Researcher: The target is a peptidase M41 domain-containing protein from Frankiaceae.

Target sequence: MSKDHRRIVAVHEAGHWLAAREYAARGVQATLTTTPRGGARGITTLRRWRGSDLQFVAYTLAGATAARLITGDAGLHGSDDLQVARTVCRNIHADISDAEHLAATLVRTHRRHIERAARQLYDTGRI

Starting binder sequence: SEEELEEAFEELEKLAEEVREGFEELFEEAPGNVEKLAELYQEFHKEMNIIADERDEVEEELEEQ

In silico complex, binder last:
Amino acid sequence: MSKDHRRIVAVHEAGHWLAAREYAARGVQATLTTTPRGGARGITTLRRWRGSDLQFVAYTLAGATAARLITGDAGLHGSDDLQVARTVCRNIHADISDAEHLAATLVRTHRRHIERAARQLYDTGRI
Amino acid sequence: SEEELEEAFEELEKLAEEVREGFEELFEEAPGNVEKLAELYQEFHKEMNIIADERDEVEEELEEQ
Repeated sequence: MSKDHRRIVAVHEAGHWLAAREYAARGVQATLTTTPRGGARGITTLRRWRGSDLQFVAYTLAGATAARLITGDAGLHGSDDLQVARTVCRNIHADISDAEHLAATLVRTHRRHIERAARQLYDTGRI
Repeated sequence: SEEELEEAFEELEKLAEEVREGFEELFEEAPGNVEKLAELYQEFHKEMNIIADERDEVEEELEEQ
């Protein structure tokens, strides 16, 4: 399938956005911009996080998880998120697979919501 | 010049690695303070996005040489 890079990035950020909202974060926003080479770059931000450290790890993994499960491509920046997840898990003595399972469960449970959010992000550049 | 653009690209690559290394240490110290984790995470990605945008601009100019 031809790769719509912008859609993959939008789904990636919508995954982060959904996970943050499900973990009761406040002020969650995602944005998508066009890069100088014509691609897409996104970021999800929030004002207040109230979840556990393990839920935070799941949140960092939710972008690539959503992109992989929904589009077949984990998207850009997944290696940086994976490194953050590994670092946090190492320091809390957690098995990263537990966070991976949380992220996969969130994505599967809320797949249609993520897809709707991704379409809006794709179309308008903001959610 | 092409040489100046190549130097700029290399400096941006080095800066990206320095940002990764600096934030790695901060992430190692942040567990147990969830608001700090979230703050560091979004600051990290904001910085990496800025560097990536600058690197893309240099790379585009190099390809036009």

Modeller: Every structure and binding outcome here is a prediction from a modelled interface, not a measurement.

Researcher: What do Ala38→Leu and Gln42→Arg do in the binder's second helix?

Modeller: The modelled interaction gets far weaker. In the parent sequence, Ala38 rests against target Trp49 and Gln42 hydrogen-bonds to the backbone of target Leu46. Larger side chains may not fit here, but the mutant has no reliable placement to inspect.

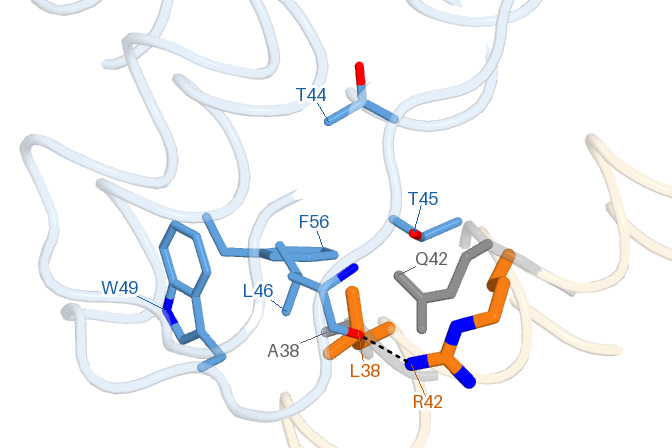
Ala38→Leu and Gln42→Arg near target Trp49 and Leu46, with old side chains gray, new ones orange and target residues blue. The close-ups each come from a single predicted structure, whose polar contacts are dashed; the discussion ignores those that don't recur across predictions.

Researcher: And Asn49→Val with Asp53→Ile, further along that helix?

Modeller: The ranking hardly moves, so the parent sequence stays. A hydrogen bond to target Gly42's backbone and a salt bridge to target Arg41 disappear. Both new side chains lie against Arg41, and that nonpolar contact may compensate.

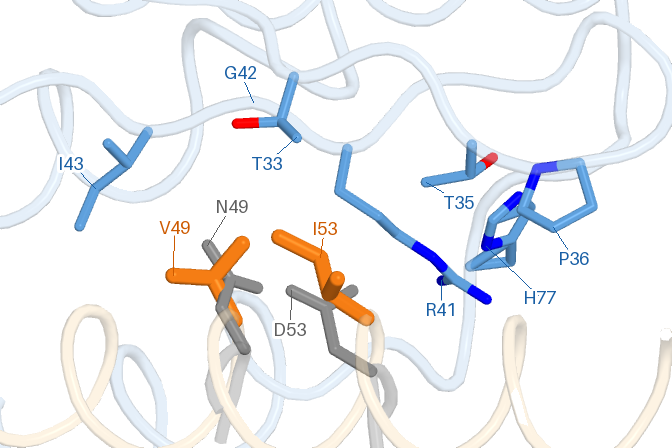
Asn49→Val and Asp53→Ile beside target Thr33, Arg41 and Gly42.

Researcher: What about Glu35→Gly, Leu37→Asn and Ala52→Pro?

Modeller: This mutant ranks far worse and cannot be placed with confidence. Glu35 normally pairs with target Arg48, and Leu37 covers target Phe56 and Val88. Asparagine suits that oily patch poorly, while glycine and proline tend to destabilize helices, so any of the three could be responsible.

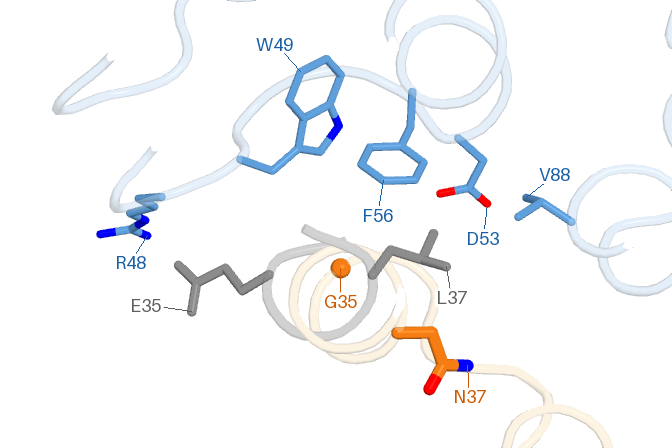
Leu37→Asn and Glu35→Gly near target Arg48, Phe56 and Val88.

Researcher: How do Glu28→Ser, Glu60→Arg and Glu63→Phe fare?

Modeller: About as well as the parent sequence, which stays. Position 28, in the first helix, loses its salt bridge to target Arg90, and Phe63 leans on target Arg37 instead of pairing with its charge. Position 60 only grazes the target either way. Both bridges appear dispensable.

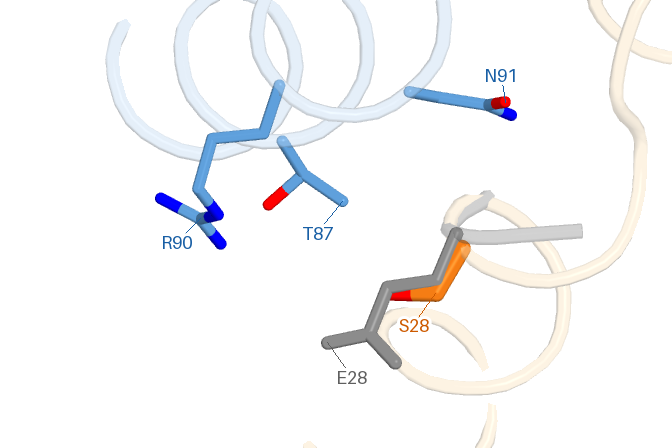
Glu28→Ser beside target Thr87, Arg90 and Asn91.

Researcher: What happens with Glu24→Val, Glu28→Gln and Tyr41→Phe?

Modeller: Predicted binding is essentially unchanged, and none is kept. The salt bridges to target Arg90 go, as does Tyr41's hydrogen bond to target Asp81. Phe41 still sits among target Phe56, Tyr59 and Thr60 and adds His16 and Val84, suggesting that ring packing can cover for the hydroxyl.

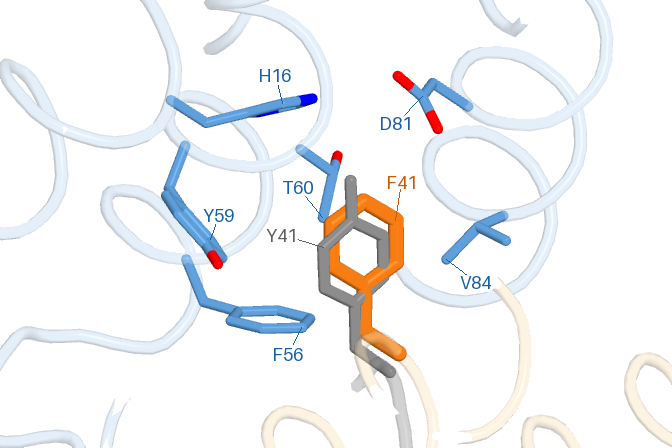
Tyr41→Phe among target His16, Phe56, Tyr59, Asp81 and Val84.

Researcher: And Glu28→Gln with Val34→Asn and Leu37→Ile?

Modeller: That ranks far worse. Gln28 only skims the target. Asn34 trades packing against target Ser52 and Asp53 for a hydrogen bond to the latter, while Ile37 keeps target Phe56 but loses Val88. Looser packing at the start of the second helix is a plausible cause.

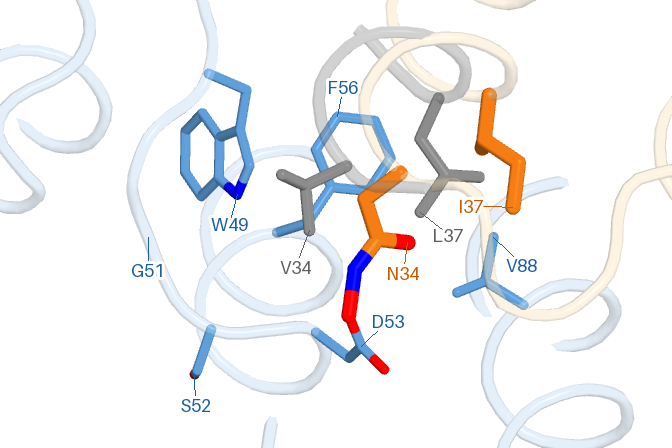
Val34→Asn and Leu37→Ile near target Trp49, Asp53, Phe56 and Val88.

Researcher: Suppose Glu28→Gln comes with Asp56→Asn instead?

Modeller: The modelled interaction is much weaker. Binder Asp56 lies against target Pro36 and Arg37 and pairs with Arg41, whereas neutral Asn56 holds no lasting contact. Since Gln28 is tolerated in an earlier mutant, the missing charge at 56 is the likelier cause.

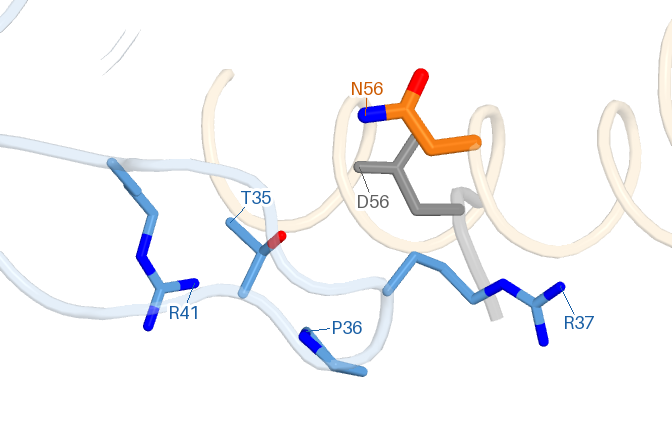
Asp56→Asn beside target Pro36, Arg37 and Arg41.

Researcher: What of Gln42→Trp and Glu59→Leu?

Modeller: They rank far worse, with no dependable bound arrangement. Tryptophan may be too bulky for glutamine's place by target Thr45 and Leu46, and leucine removes a negative charge near target Arg37. Their effects cannot be separated.

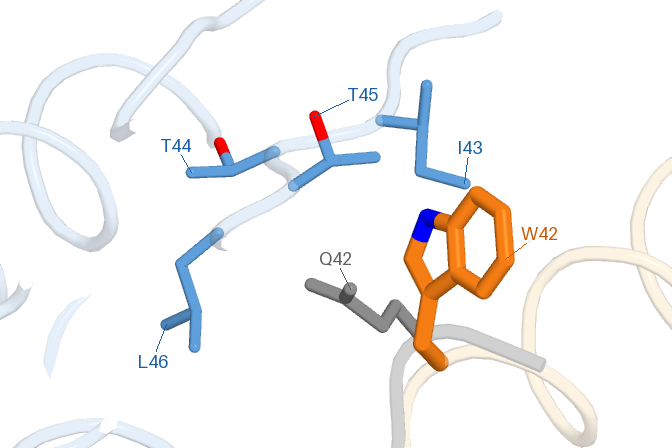
Gln42→Trp beside target Thr45 and Leu46.

Researcher: How about Phe27→His with Glu59→Asn?

Modeller: Predicted binding weakens sharply. Phe27 touches target Val84, whereas His27 meets target Val88 and hydrogen-bonds to Asn91. Asn59 lets go of target Arg37, and binder His45 loses its hydrogen bond to target Asp81. These losses may outweigh the new contacts.

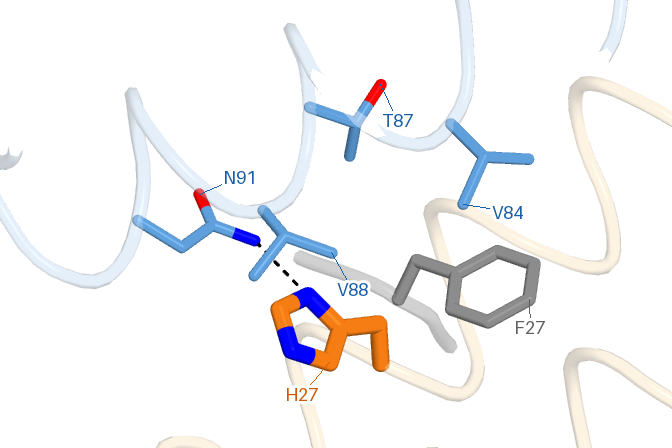
Phe27→His near target Val84, Val88 and Asn91.

Researcher: What follows from Asp56→His and Glu63→Tyr?

Modeller: A far worse ranking. The salt bridges to target Arg41 and Arg37 vanish and the binder shifts, bringing His56 against target His5. Binder Tyr41 and His45 also lose contacts with target Asp81. An acid at 56 may help hold the helix in register.

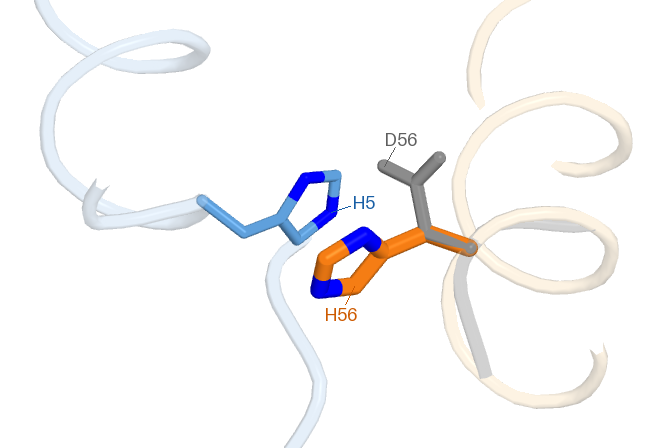
Asp56→His near target His5, with the old binder laid onto the new pose.

Researcher: And Ala38→Met with Lys46→Phe?

Modeller: The modelled interaction gets weaker. Met38 reaches target Leu46, Arg48 and Phe56 instead of Trp49, while position 46 keeps touching target Ile43. Binder Tyr41 loses target Phe56, and salt bridges to target Arg48 and Arg41 break. Methionine may be crowding its neighbours.

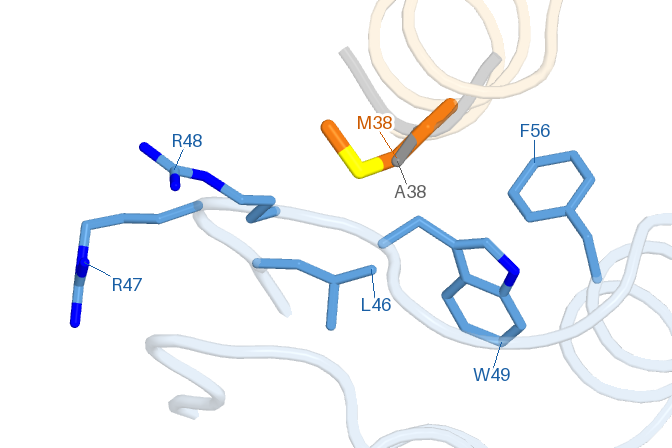
Ala38→Met among target Leu46, Arg48, Trp49 and Phe56.

Researcher: What do Ala52→Arg, Asp56→Glu and Glu60→Ile give?

Modeller: A stronger modelled interaction, and this mutant becomes the parent sequence. Arg52 forms a salt bridge with target Asp80, despite lying near the positive target Arg41. Glu56 keeps aspartate's contacts and, with its longer reach, hydrogen-bonds to target Thr35 and the Arg37 backbone. Ile60 settles against target Pro36 and Arg37, which Glu60 only brushes. All three may contribute.

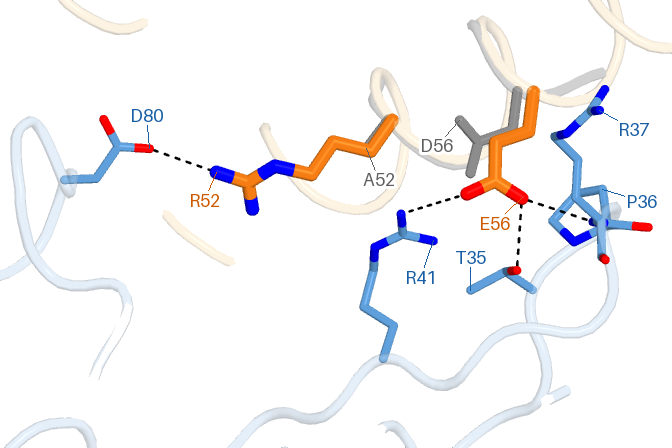
Asp56→Glu and Ala52→Arg with target Thr35, Arg37, Arg41 and Asp80.

Researcher: From there, what about Phe27→Ser and Tyr41→Lys?

Modeller: The mutant ranks level with its parent and is not kept. Ser27 gives up target Val84, but binder Phe23 now touches it. Lys41 lacks tyrosine's hydrogen bond to target Asp81 yet lies along target Tyr59, Thr60 and Val84. This substitute packing may explain why losing both rings is tolerated.

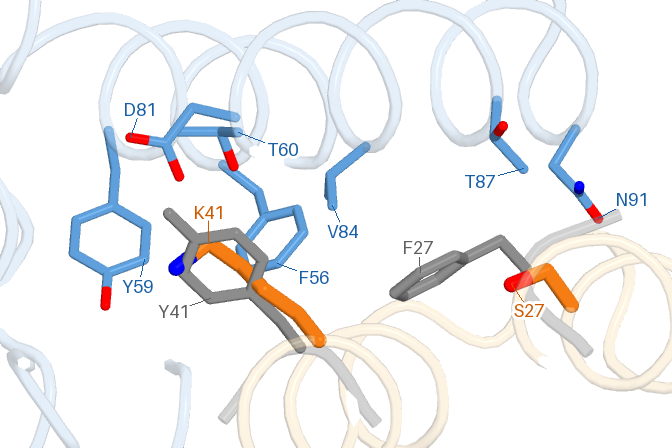
Tyr41→Lys and Phe27→Ser near target Tyr59, Thr60, Val84 and Thr87.

Researcher: And Pro31→Asp, Glu56→Ser and Glu63→Asn?

Modeller: This one ranks worse. In the binder's loop, Asp31 swaps proline's packing against target Asn91 for a backbone hydrogen bond. Ser56 and Asn63 make no persistent contacts, giving up the bridges to target Arg41 and Arg37. That again points to an acid at 56, without isolating it.

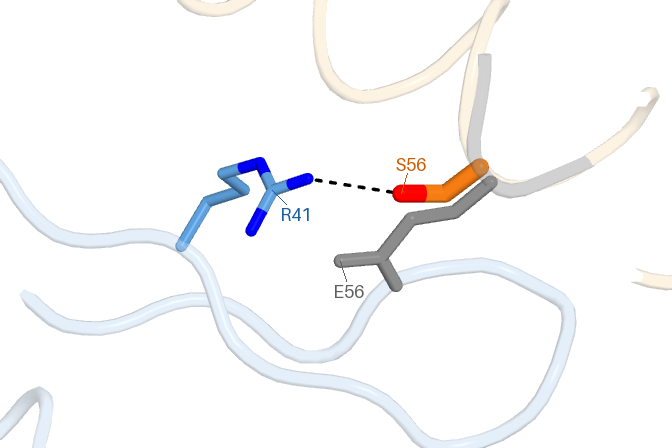
Glu56→Ser near target Arg41, with the old binder laid onto the new pose.

Researcher: How do Phe27→Ile, Val34→Met and Glu63→Tyr compare?

Modeller: The modelled interaction holds steady, so the parent sequence stays. Position 27 moves from target Val84 to Thr87 and Val88, and Met34 keeps valine's partners. Tyr63 releases target Arg37, but binder Glu64 takes over the salt bridge, perhaps cushioning the loss.

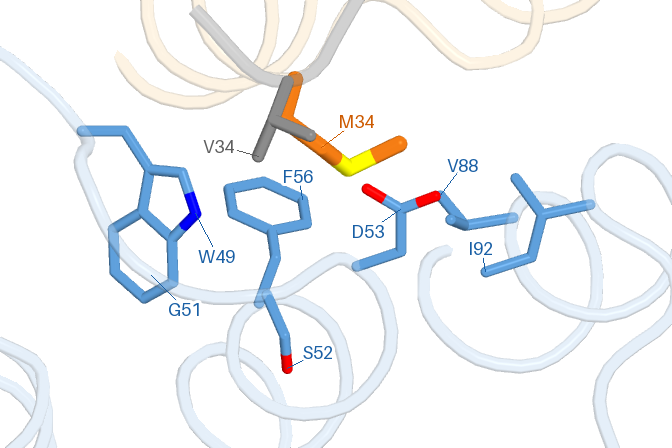
Val34→Met beside target Trp49, Asp53 and Phe56.

Researcher: What about Pro31→Gly with Val34→Thr?

Modeller: That ranks better, and both replacements are kept. Gly31 makes a backbone hydrogen bond to target Asn91 as binder Glu28 loses its own. Thr34 retains target Trp49 and Asp53 but not Phe56, and binder Tyr41 gains target Val84. A more flexible loop might seat the helices better, though the contacts do not clearly explain the gain.

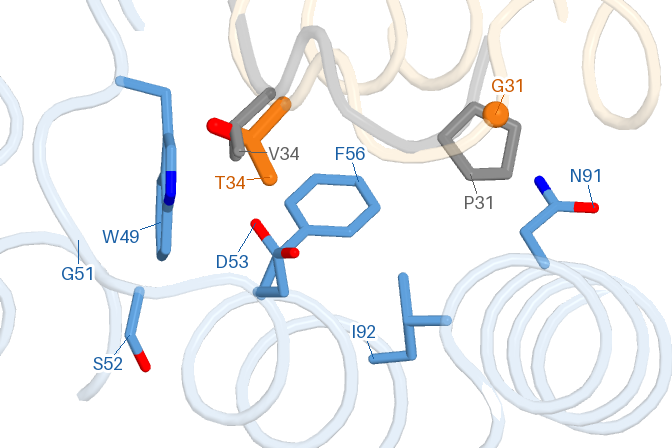
Val34→Thr and Pro31→Gly near target Trp49, Asp53 and Asn91.

Researcher: Which design ranks best overall?

Modeller: The one carrying Pro31→Gly, Val34→Thr, Ala52→Arg, Asp56→Glu and Glu60→Ile. It ranks far better than the start, with a confidently predicted interface.

Final sequence: SEEELEEAFEELEKLAEEVREGFEELFEEAGGNTEKLAELYQEFHKEMNIIRDEREEVEIELEEQ

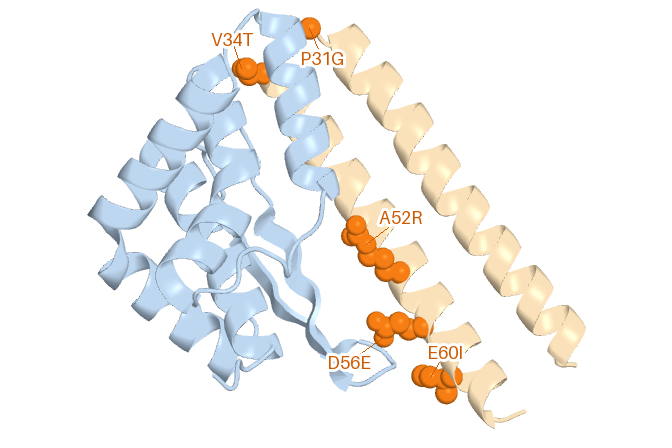
The final complex, with the target pale blue, the binder pale orange and side chains that differ from the start as orange spheres.

Researcher: What does this target want from a binder?

Modeller: The predictions most consistently favor an acid at binder position 56, facing target Arg41, with glutamate in the best design. Every mutant with asparagine, histidine or serine there ranks worse. They also favor Glu56's companions, a positive Arg52 reaching target Asp80 and a nonpolar Ile60 against target Pro36 and Arg37, along with the pairing of flexible Gly31 and compact Thr34.

In the middle of the interface, they favor binder Leu37 on target Phe56 and Val88, a small residue at 38, and Gln42 and His45 hydrogen-bonding to the target's Leu46 backbone and Asp81. Position 41 seems to need a side chain that covers target Tyr59 and Thr60, though not necessarily a ring. The salt bridges from binder positions 24, 28, 53 and 63 look replaceable.

Besides losing the acid at 56, the predictions argue against bulk at 38 or 42, asparagine or isoleucine at 37, glycine or proline within the second helix, and possibly His27, Asn34 or the loss of Glu59. Because every mutant combines replacements, each of these preferences remains an inference.